Designing a minibinder against the acetolactate synthase small subunit

An arginine stands out from a helix on the target, the small subunit of a Clostridiaceae acetolactate synthase. Beside it, a hydrophobic patch stretches to an exposed strand edge. A 77-residue minibinder is modelled across this site.

Target sequence: MNRILFVEVNNQPEVLMRVVGLLRRRAFHMKSISMVETENPSLAHLMITTKEDDYNIERAMYLIEKIVDVHHVKTMEEALSEHAVTKETDLYRVM

Starting binder: MIKIRFKYGDETLELEIPESFKDSLDDIVEAFVEYALDQGDSSSIEIEYNDEDNEKDEEIIEEFEELIEEVFEKKKS

Every structure here is computed, and every effect on binding is a call made from the modelled interface, not a measurement. Each mutant is compared with the incumbent, the best design so far. Mutated residues are always the binder's, and the partners they touch are the target's.

(1) Q: Met1 grazes Met35 and Val36, Glu16 pairs with the target's strand, and Phe32 rests on Leu16, Val20, Met30 and Ile33. Is the interaction likely to be reinforced by isoleucine in place of Met1, histidine in place of Glu16 and tyrosine in place of Phe32? A: No, it is likely much undermined. His16 keeps the pairing and Ile1 stays peripheral, but Tyr32 only brushes Val20. A hydroxyl may suit this hydrophobic patch poorly, though no mutation is tested alone.

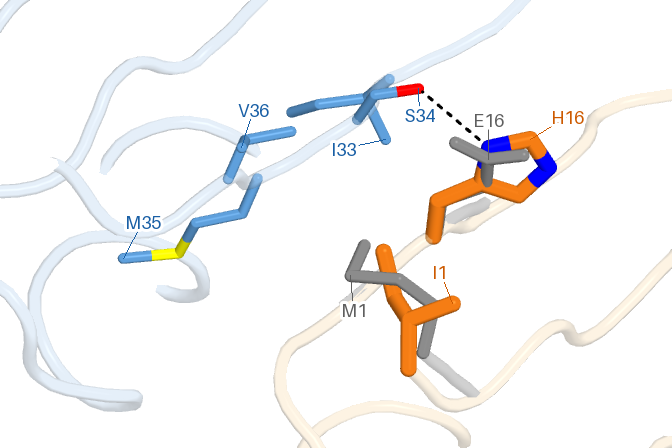
Histidine in place of Glu16 and isoleucine in place of Met1 near target Ile33 to Val36, with old side chains gray, new ones orange and target residues blue. Here and below, any dashes link polar atoms that lie close in one sampled model; the text goes by what most predictions agree on, which may be fewer bonds.

(2) Q: Phe32 covers the hydrophobic patch, Glu34 forms a salt bridge with Arg24, and Gln39 hovers near Leu23, Arg24, Ala27 and Phe28. Before ordering methionine in place of Phe32, tyrosine in place of Glu34 and valine in place of Gln39, should we expect binding to suffer? A: No, predicted binding improves, and all three join the incumbent. Met32 touches Val20 and Ile33, while Tyr34 lies against Arg24 without the salt bridge. Val39 settles on Arg24, Ala27 and His29, with a backbone hydrogen bond to His29. That closer fit may help, but the credit cannot be divided.

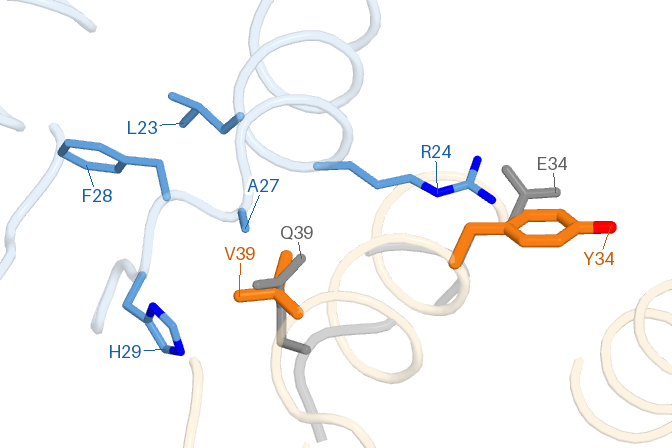
Valine in place of Gln39 and tyrosine in place of Glu34, with target Arg24, Ala27 and His29.

(3) Q: Gly40, in the binder's first helix, has no steady partner. Imagine a mutant differing only by phenylalanine in place of Gly40. How would its predicted affinity compare? A: It is lower than the incumbent's. The ring reaches His29, but binder Leu13 loses Ser32. The added bulk may disturb the fit nearby.

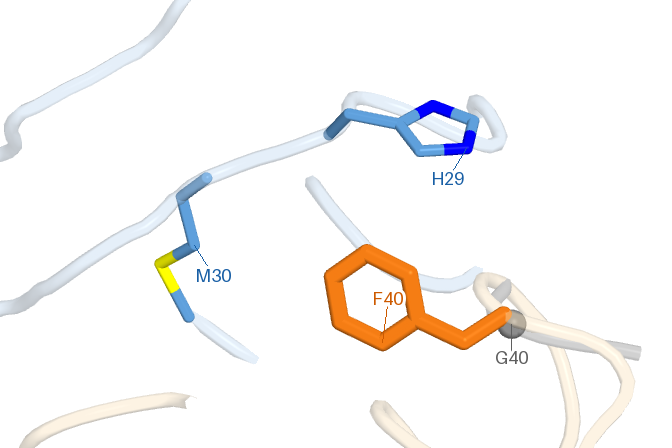
Phenylalanine in place of Gly40, with target His29 and Met30.

(4) Q: Leu13 lies along Met30, Lys31 and Ser32, Tyr35 hydrogen-bonds to the backbone of Phe28 and Met30, and Val39 meets Arg24, Ala27 and His29. Are tyrosine in place of Leu13, phenylalanine in place of Tyr35 and leucine in place of Val39 likely to reinforce the interaction? A: No, they likely undermine it severely. Phe35 keeps the packing but has no hydroxyl for those hydrogen bonds. Leu39 loses Arg24 and the bond to His29, and Tyr13 loses Ser32. Any of these losses could contribute.

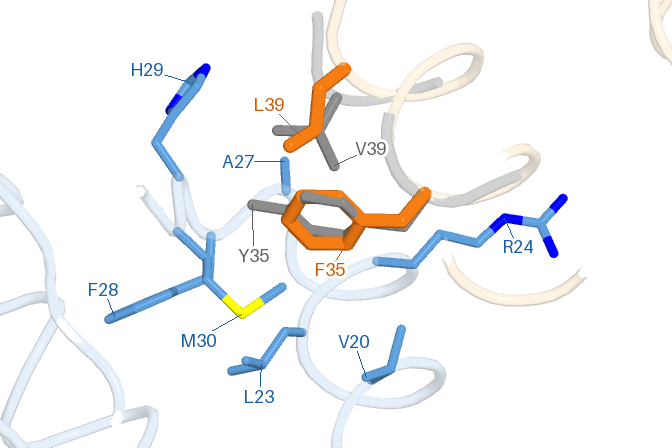
Phenylalanine in place of Tyr35 and leucine in place of Val39, with target Arg24, Phe28, His29 and Met30.

(5) Q: Asp27, in the first helix, leans on Met17. Before tyrosine in place of Asp27 goes on the order sheet, is it predicted to hurt binding? A: No, it is essentially neutral in the model, and the incumbent stays. Tyr27 also meets just Met17, so the ring seems to add little.

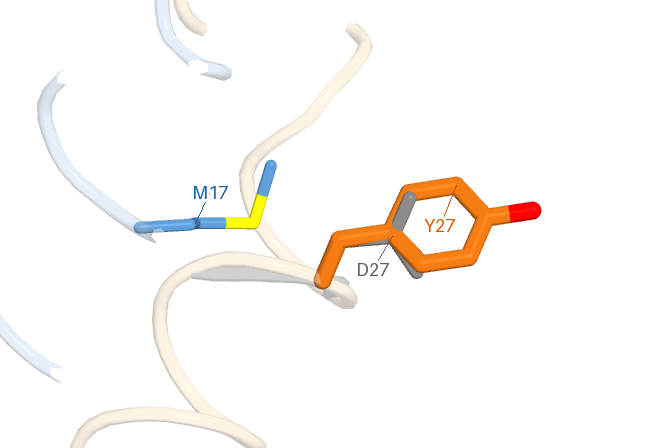
Tyrosine in place of Asp27, with target Met17.

(6) Q: Leu13, on the binder's second strand, contacts Met30, Lys31 and Ser32. With lysine in place of Leu13 as the only difference, how would computed affinity compare? A: It is far lower. Lys13 gains a hydrogen bond to the Met30 backbone but loses Ser32. A positive charge between the target's methionine and lysine is probably a poor substitute for a hydrophobic side chain.

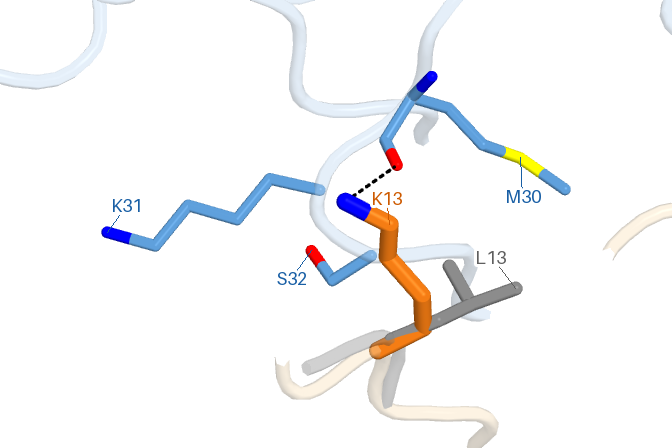
Lysine in place of Leu13, with target Met30, Lys31 and Ser32.

(7) Q: Phe21, in a loop, covers Asn11, Gln12, Pro13 and Met35. Is the interaction likely to be reinforced by leucine in place of Phe21? A: No, it is likely left about as is, so phenylalanine remains. Leu21 gives up Asn11 and Gln12 but holds Pro13 and Met35, suggesting that the nonpolar pair matters more.

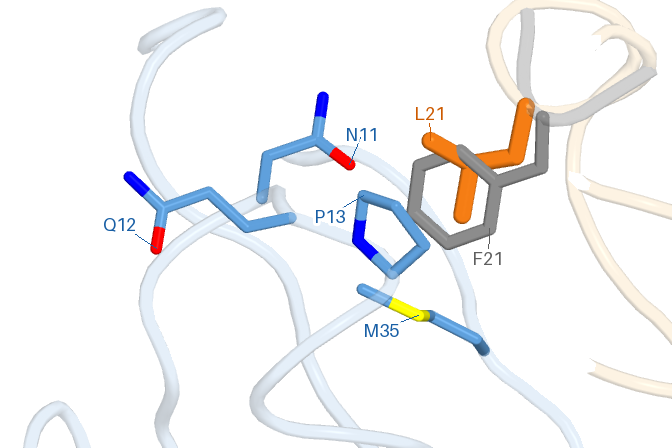
Leucine in place of Phe21, with target Asn11, Gln12, Pro13 and Met35.

(8) Q: Leu15 skims Ile33, Ala31 skims Met17 and Val20, and Met32 sits on Val20 and Ile33. Would an order for valine in place of Leu15, leucine in place of Ala31 and asparagine in place of Met32 be expected to cost binding? A: Yes, predicted binding suffers. Val15 closes on Ile33 and Leu31 on Met17, Val20 and Gly21, but Asn32 makes only faint contact. A polar amide on the hydrophobic patch may outweigh the new packing.

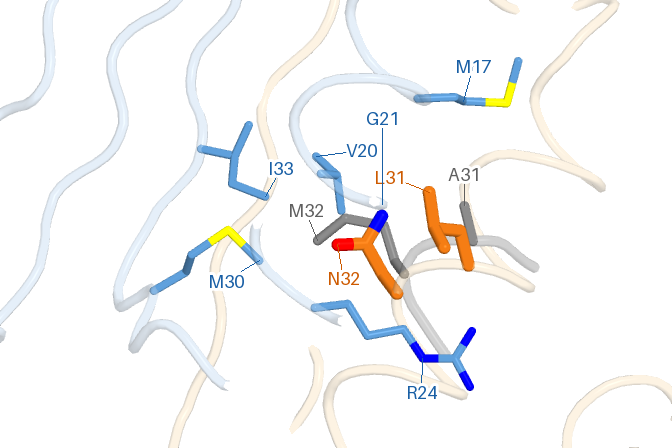
Leucine in place of Ala31 and asparagine in place of Met32, with target Met17, Val20, Gly21 and Ile33.

(9) Q: Leu15, on the second strand, only just reaches Ile33. Picture the incumbent with lysine in place of Leu15. How would its predicted affinity compare? A: It is far lower, and the mutant cannot be placed reliably on the target, so its contacts are unknown. One possibility is that lysine buries a charge where the binder's core meets the interface.

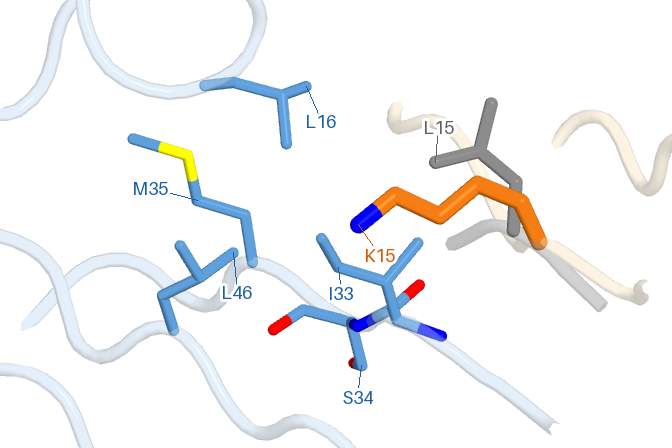
Lysine in place of Leu15, laid onto the earlier design's pose, with target Leu16, Ile33 and Met35.

(10) Q: Met1 grazes the target's strand, Glu16 pairs with it, and Tyr35 spans Val20, Leu23, Arg24 and Met30. Are tyrosine in place of Met1, valine in place of Glu16 and glutamate in place of Tyr35 likely to reinforce the interaction? A: No, it is likely badly undermined. Tyr1 reaches Val36 and Val16 keeps the pairing, but the binder shifts. Glu35 forms a salt bridge with Arg25, while binder Tyr34, Asp38 and Val39 all lose their packing against Arg24. Removing the Tyr35 anchor is a plausible cause, though it is not isolated.

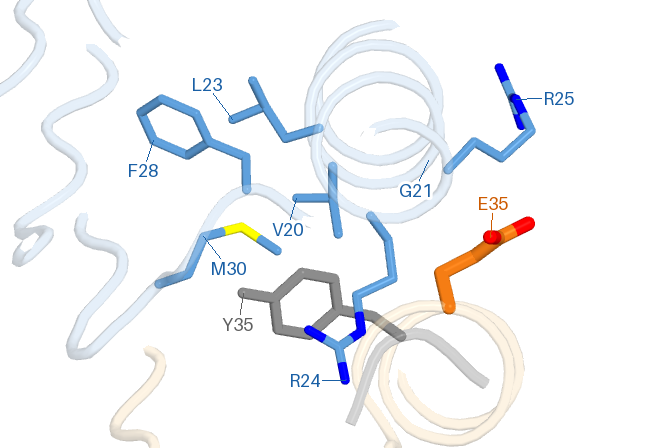
Glutamate in place of Tyr35, with target Gly21, Arg24, Arg25 and Met30.

(11) Q: Asp53 lies in a loop with no lasting target contact. Before we order glutamate in place of Asp53, is it predicted to hurt binding? A: No, it helps in the model, and this mutant becomes the incumbent. Glu53 has no steady partner either, so the contacts do not explain the gain.

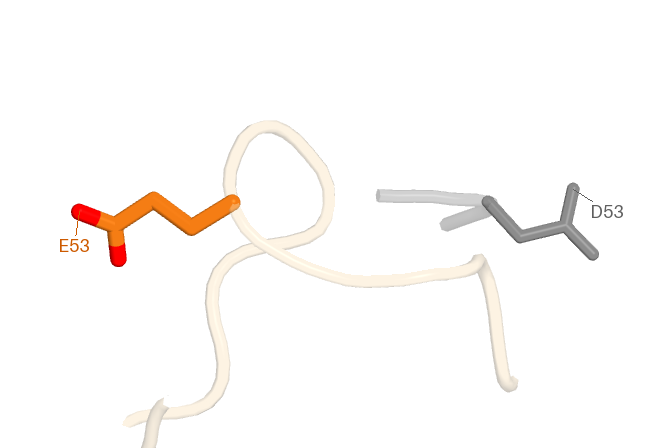
Glutamate in place of Asp53, with the old binder laid onto the new pose and no target residue near enough to draw.

(12) Q: Glu14 makes backbone hydrogen bonds with Lys31 and Ile33, Glu16 does so with Ile33 and Met35, and Gly40 has no steady partner. Imagine aspartate in place of Glu14, asparagine in place of Glu16 and phenylalanine in place of Gly40. How would computed affinity compare? A: It is lower. The pairing survives, Asp14 touches Ser32, Asn16 hydrogen-bonds to Ser34, and Phe40 meets His29. Phe40 was unfavorable alone and may share the blame.

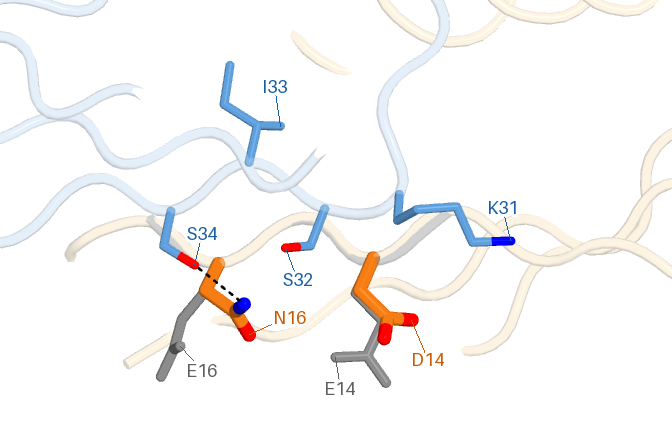
Asparagine in place of Glu16 and aspartate in place of Glu14, with target Lys31 to Ser34.

(13) Q: Glu14 and Glu16 pair with the target's strand, and Asp38 forms a salt bridge with Arg24. Is the interaction likely to be reinforced by asparagine in place of Glu14, serine in place of Glu16 and tyrosine in place of Asp38? A: No, it is likely undermined. The backbone bonds persist, but Tyr38 meets Arg24 without a salt bridge, and binder Tyr34 loses that arginine. Lost charge pairing may contribute, as may the strand mutations.

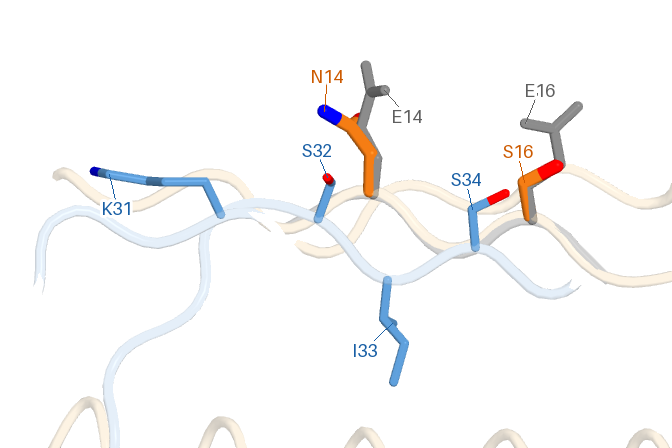
Serine in place of Glu16 and asparagine in place of Glu14, with target Lys31 to Ser34.

(14) Q: Val39 fits against Arg24, Ala27 and His29. Should anyone ordering tyrosine in place of Val39 expect binding to suffer? A: Yes, predicted binding weakens. Tyr39 touches Ala27, Phe28 and His29 but, like leucine earlier, loses Arg24 and the backbone bond to His29. A compact side chain probably lets the helix sit closer.

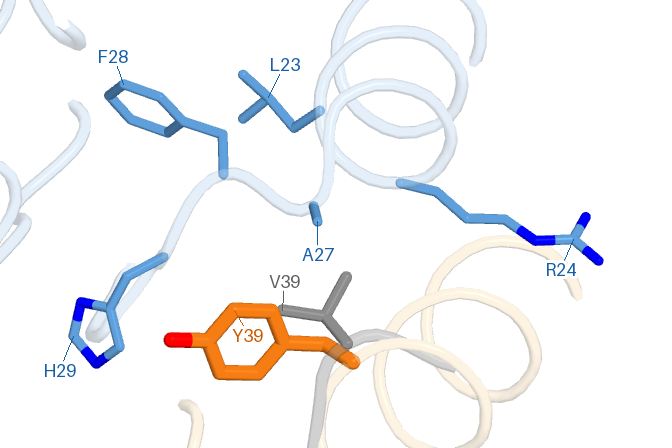
Tyrosine in place of Val39, with target Arg24, Ala27, Phe28 and His29.

(15) Q: Glu14 and Glu16 line the target's strand, while Ala31 brushes Met17 and Val20. Suppose a mutant has aspartate in place of Glu14, asparagine in place of Glu16 and threonine in place of Ala31. How would its modelled affinity compare? A: It is lower, although Thr31 packs against both partners and Asn16 hydrogen-bonds to Ser34. The contacts offer no explanation, but aspartate and asparagine generally favor strands less than glutamate does.

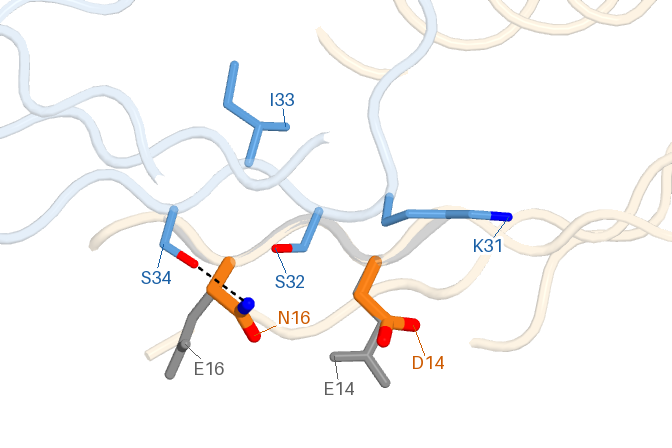
Asparagine in place of Glu16 and aspartate in place of Glu14, beside target Lys31, Ser32, Ile33 and Ser34.

(16) Q: Ser20, in a loop, hydrogen-bonds to Glu37. Is tryptophan in place of Ser20 likely to reinforce the interaction? A: No, it likely undermines it. Trp20 keeps a bond to Glu37 and reaches Asn11 and Pro13, but binder Phe21 loses Asn11 and binder Ile28 loses Pro13. The large ring seems to compete with its neighbors.

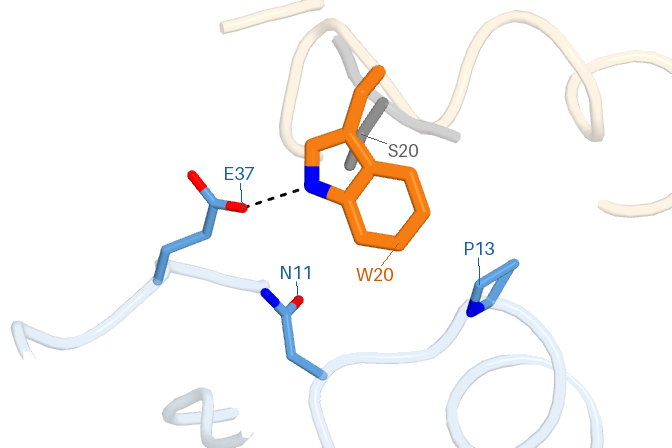
Tryptophan in place of Ser20, with the old binder laid onto the new pose, near target Asn11, Pro13 and Glu37.

(17) Q: Glu14 pairs with Lys31 and Ile33, Ile17 grazes Leu16 and Met35, and Met32 now touches Val20, Met30 and Ile33. Before ordering aspartate in place of Glu14, valine in place of Ile17 and isoleucine in place of Met32, should we expect harm to binding? A: Yes, predicted binding suffers greatly. Asp14 and Val17 keep the old contacts, but Ile32 retains only Val20. A shorter, branched side chain may be unable to span the patch.

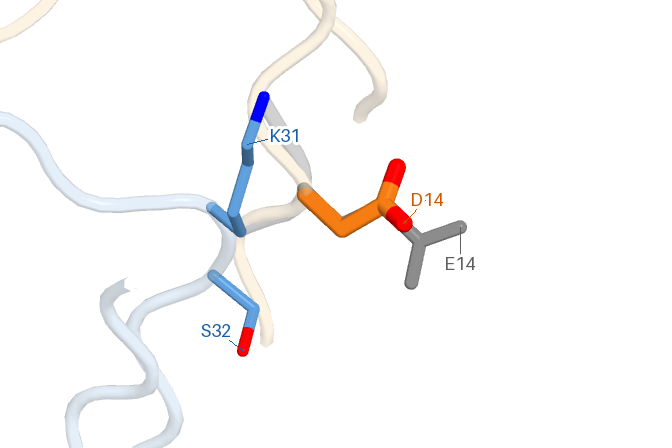
Aspartate in place of Glu14, with target Lys31 and Ser32.

(18) Q: Glu14 bonds through its backbone to Lys31 and Ile33. If aspartate in place of Glu14 is the sole mutation, how does predicted affinity compare? A: It is lower, with the same backbone bonds intact. Aspartate's weaker preference for strands is a possible reason. This mutation could account for part of the decline in mutants 12, 15 and 17.

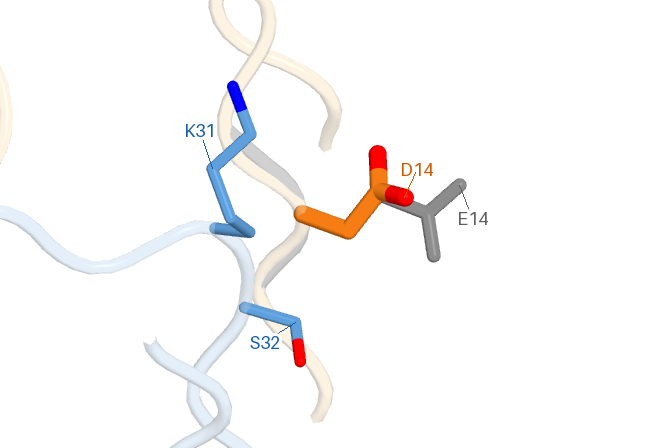
Aspartate in place of Glu14, shown beside target Lys31 and Ser32.

(19) Q: Phe21 rests on Asn11, Gln12, Pro13 and Met35. Is the interaction likely to be reinforced by tyrosine in place of Phe21? A: No, it is likely about unchanged, and the incumbent stays. Tyr21 hydrogen-bonds to Asn11 and the Gln12 backbone, while binder Ile28 loses Pro13. The new bonds may do little more than replace bonds to water.

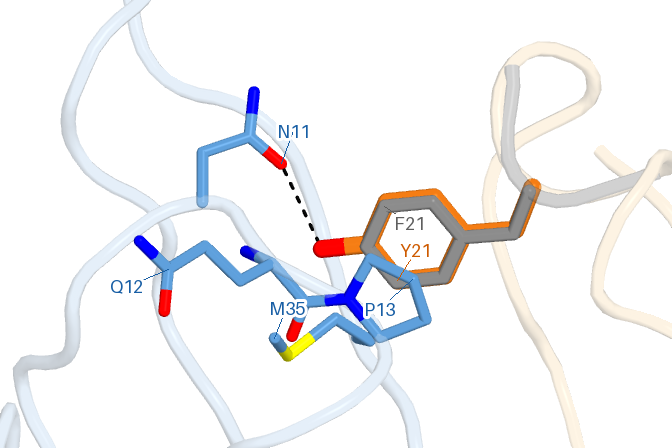
Tyrosine in place of Phe21, with target Asn11, Gln12, Pro13 and Met35.

The best design is mutant 11, which carries Met32, Tyr34, Val39 and Glu53. It is predicted to bind far better than the starting binder, with a confidently modelled interface.

Final binder: MIKIRFKYGDETLELEIPESFKDSLDDIVEAMVYYALDVGDSSSIEIEYNDEENEKDEEIIEEFEELIEEVFEKKKS

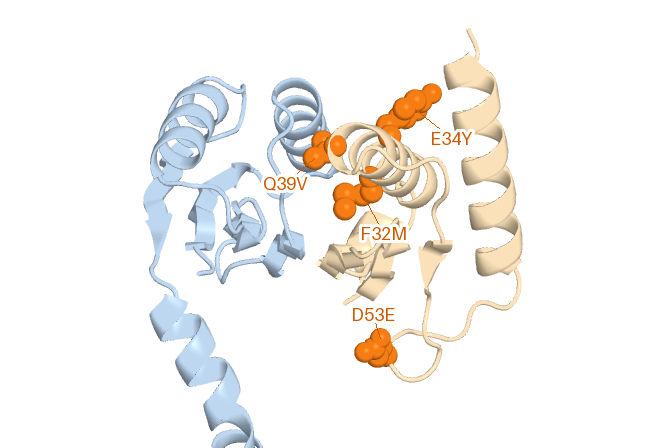
The whole final complex, with the target pale blue, the binder pale orange and side chains that differ from the start as orange spheres.

The predictions favor a binder that pairs a strand with target Lys31 to Met35 and lays a helix across the hydrophobic patch. On that strand, they favor leucine at 13 and 15 and glutamate at 14, with Glu16 continuing the backbone pairing. In the helix, binder Ile28 covers target Pro13, Leu16 and Met17, and position 32 appears to need a nonpolar side chain with reach, such as methionine. Binder Tyr35 supplies both packing and hydrogen bonds to the target's backbone, while Tyr34, acidic Asp38 and compact Val39 surround target Arg24.

Binder position 21 accepts phenylalanine, leucine or tyrosine, and position 27 accepts aspartate or tyrosine. Glu53 is favored for no visible reason. The predictions argue against lysine at binder positions 13 and 15, aspartate at 14, and large rings at 20, 39 and 40. Less certainly, since these came with other mutations, they discourage polar groups at 32 and replacing Tyr35 or Asp38.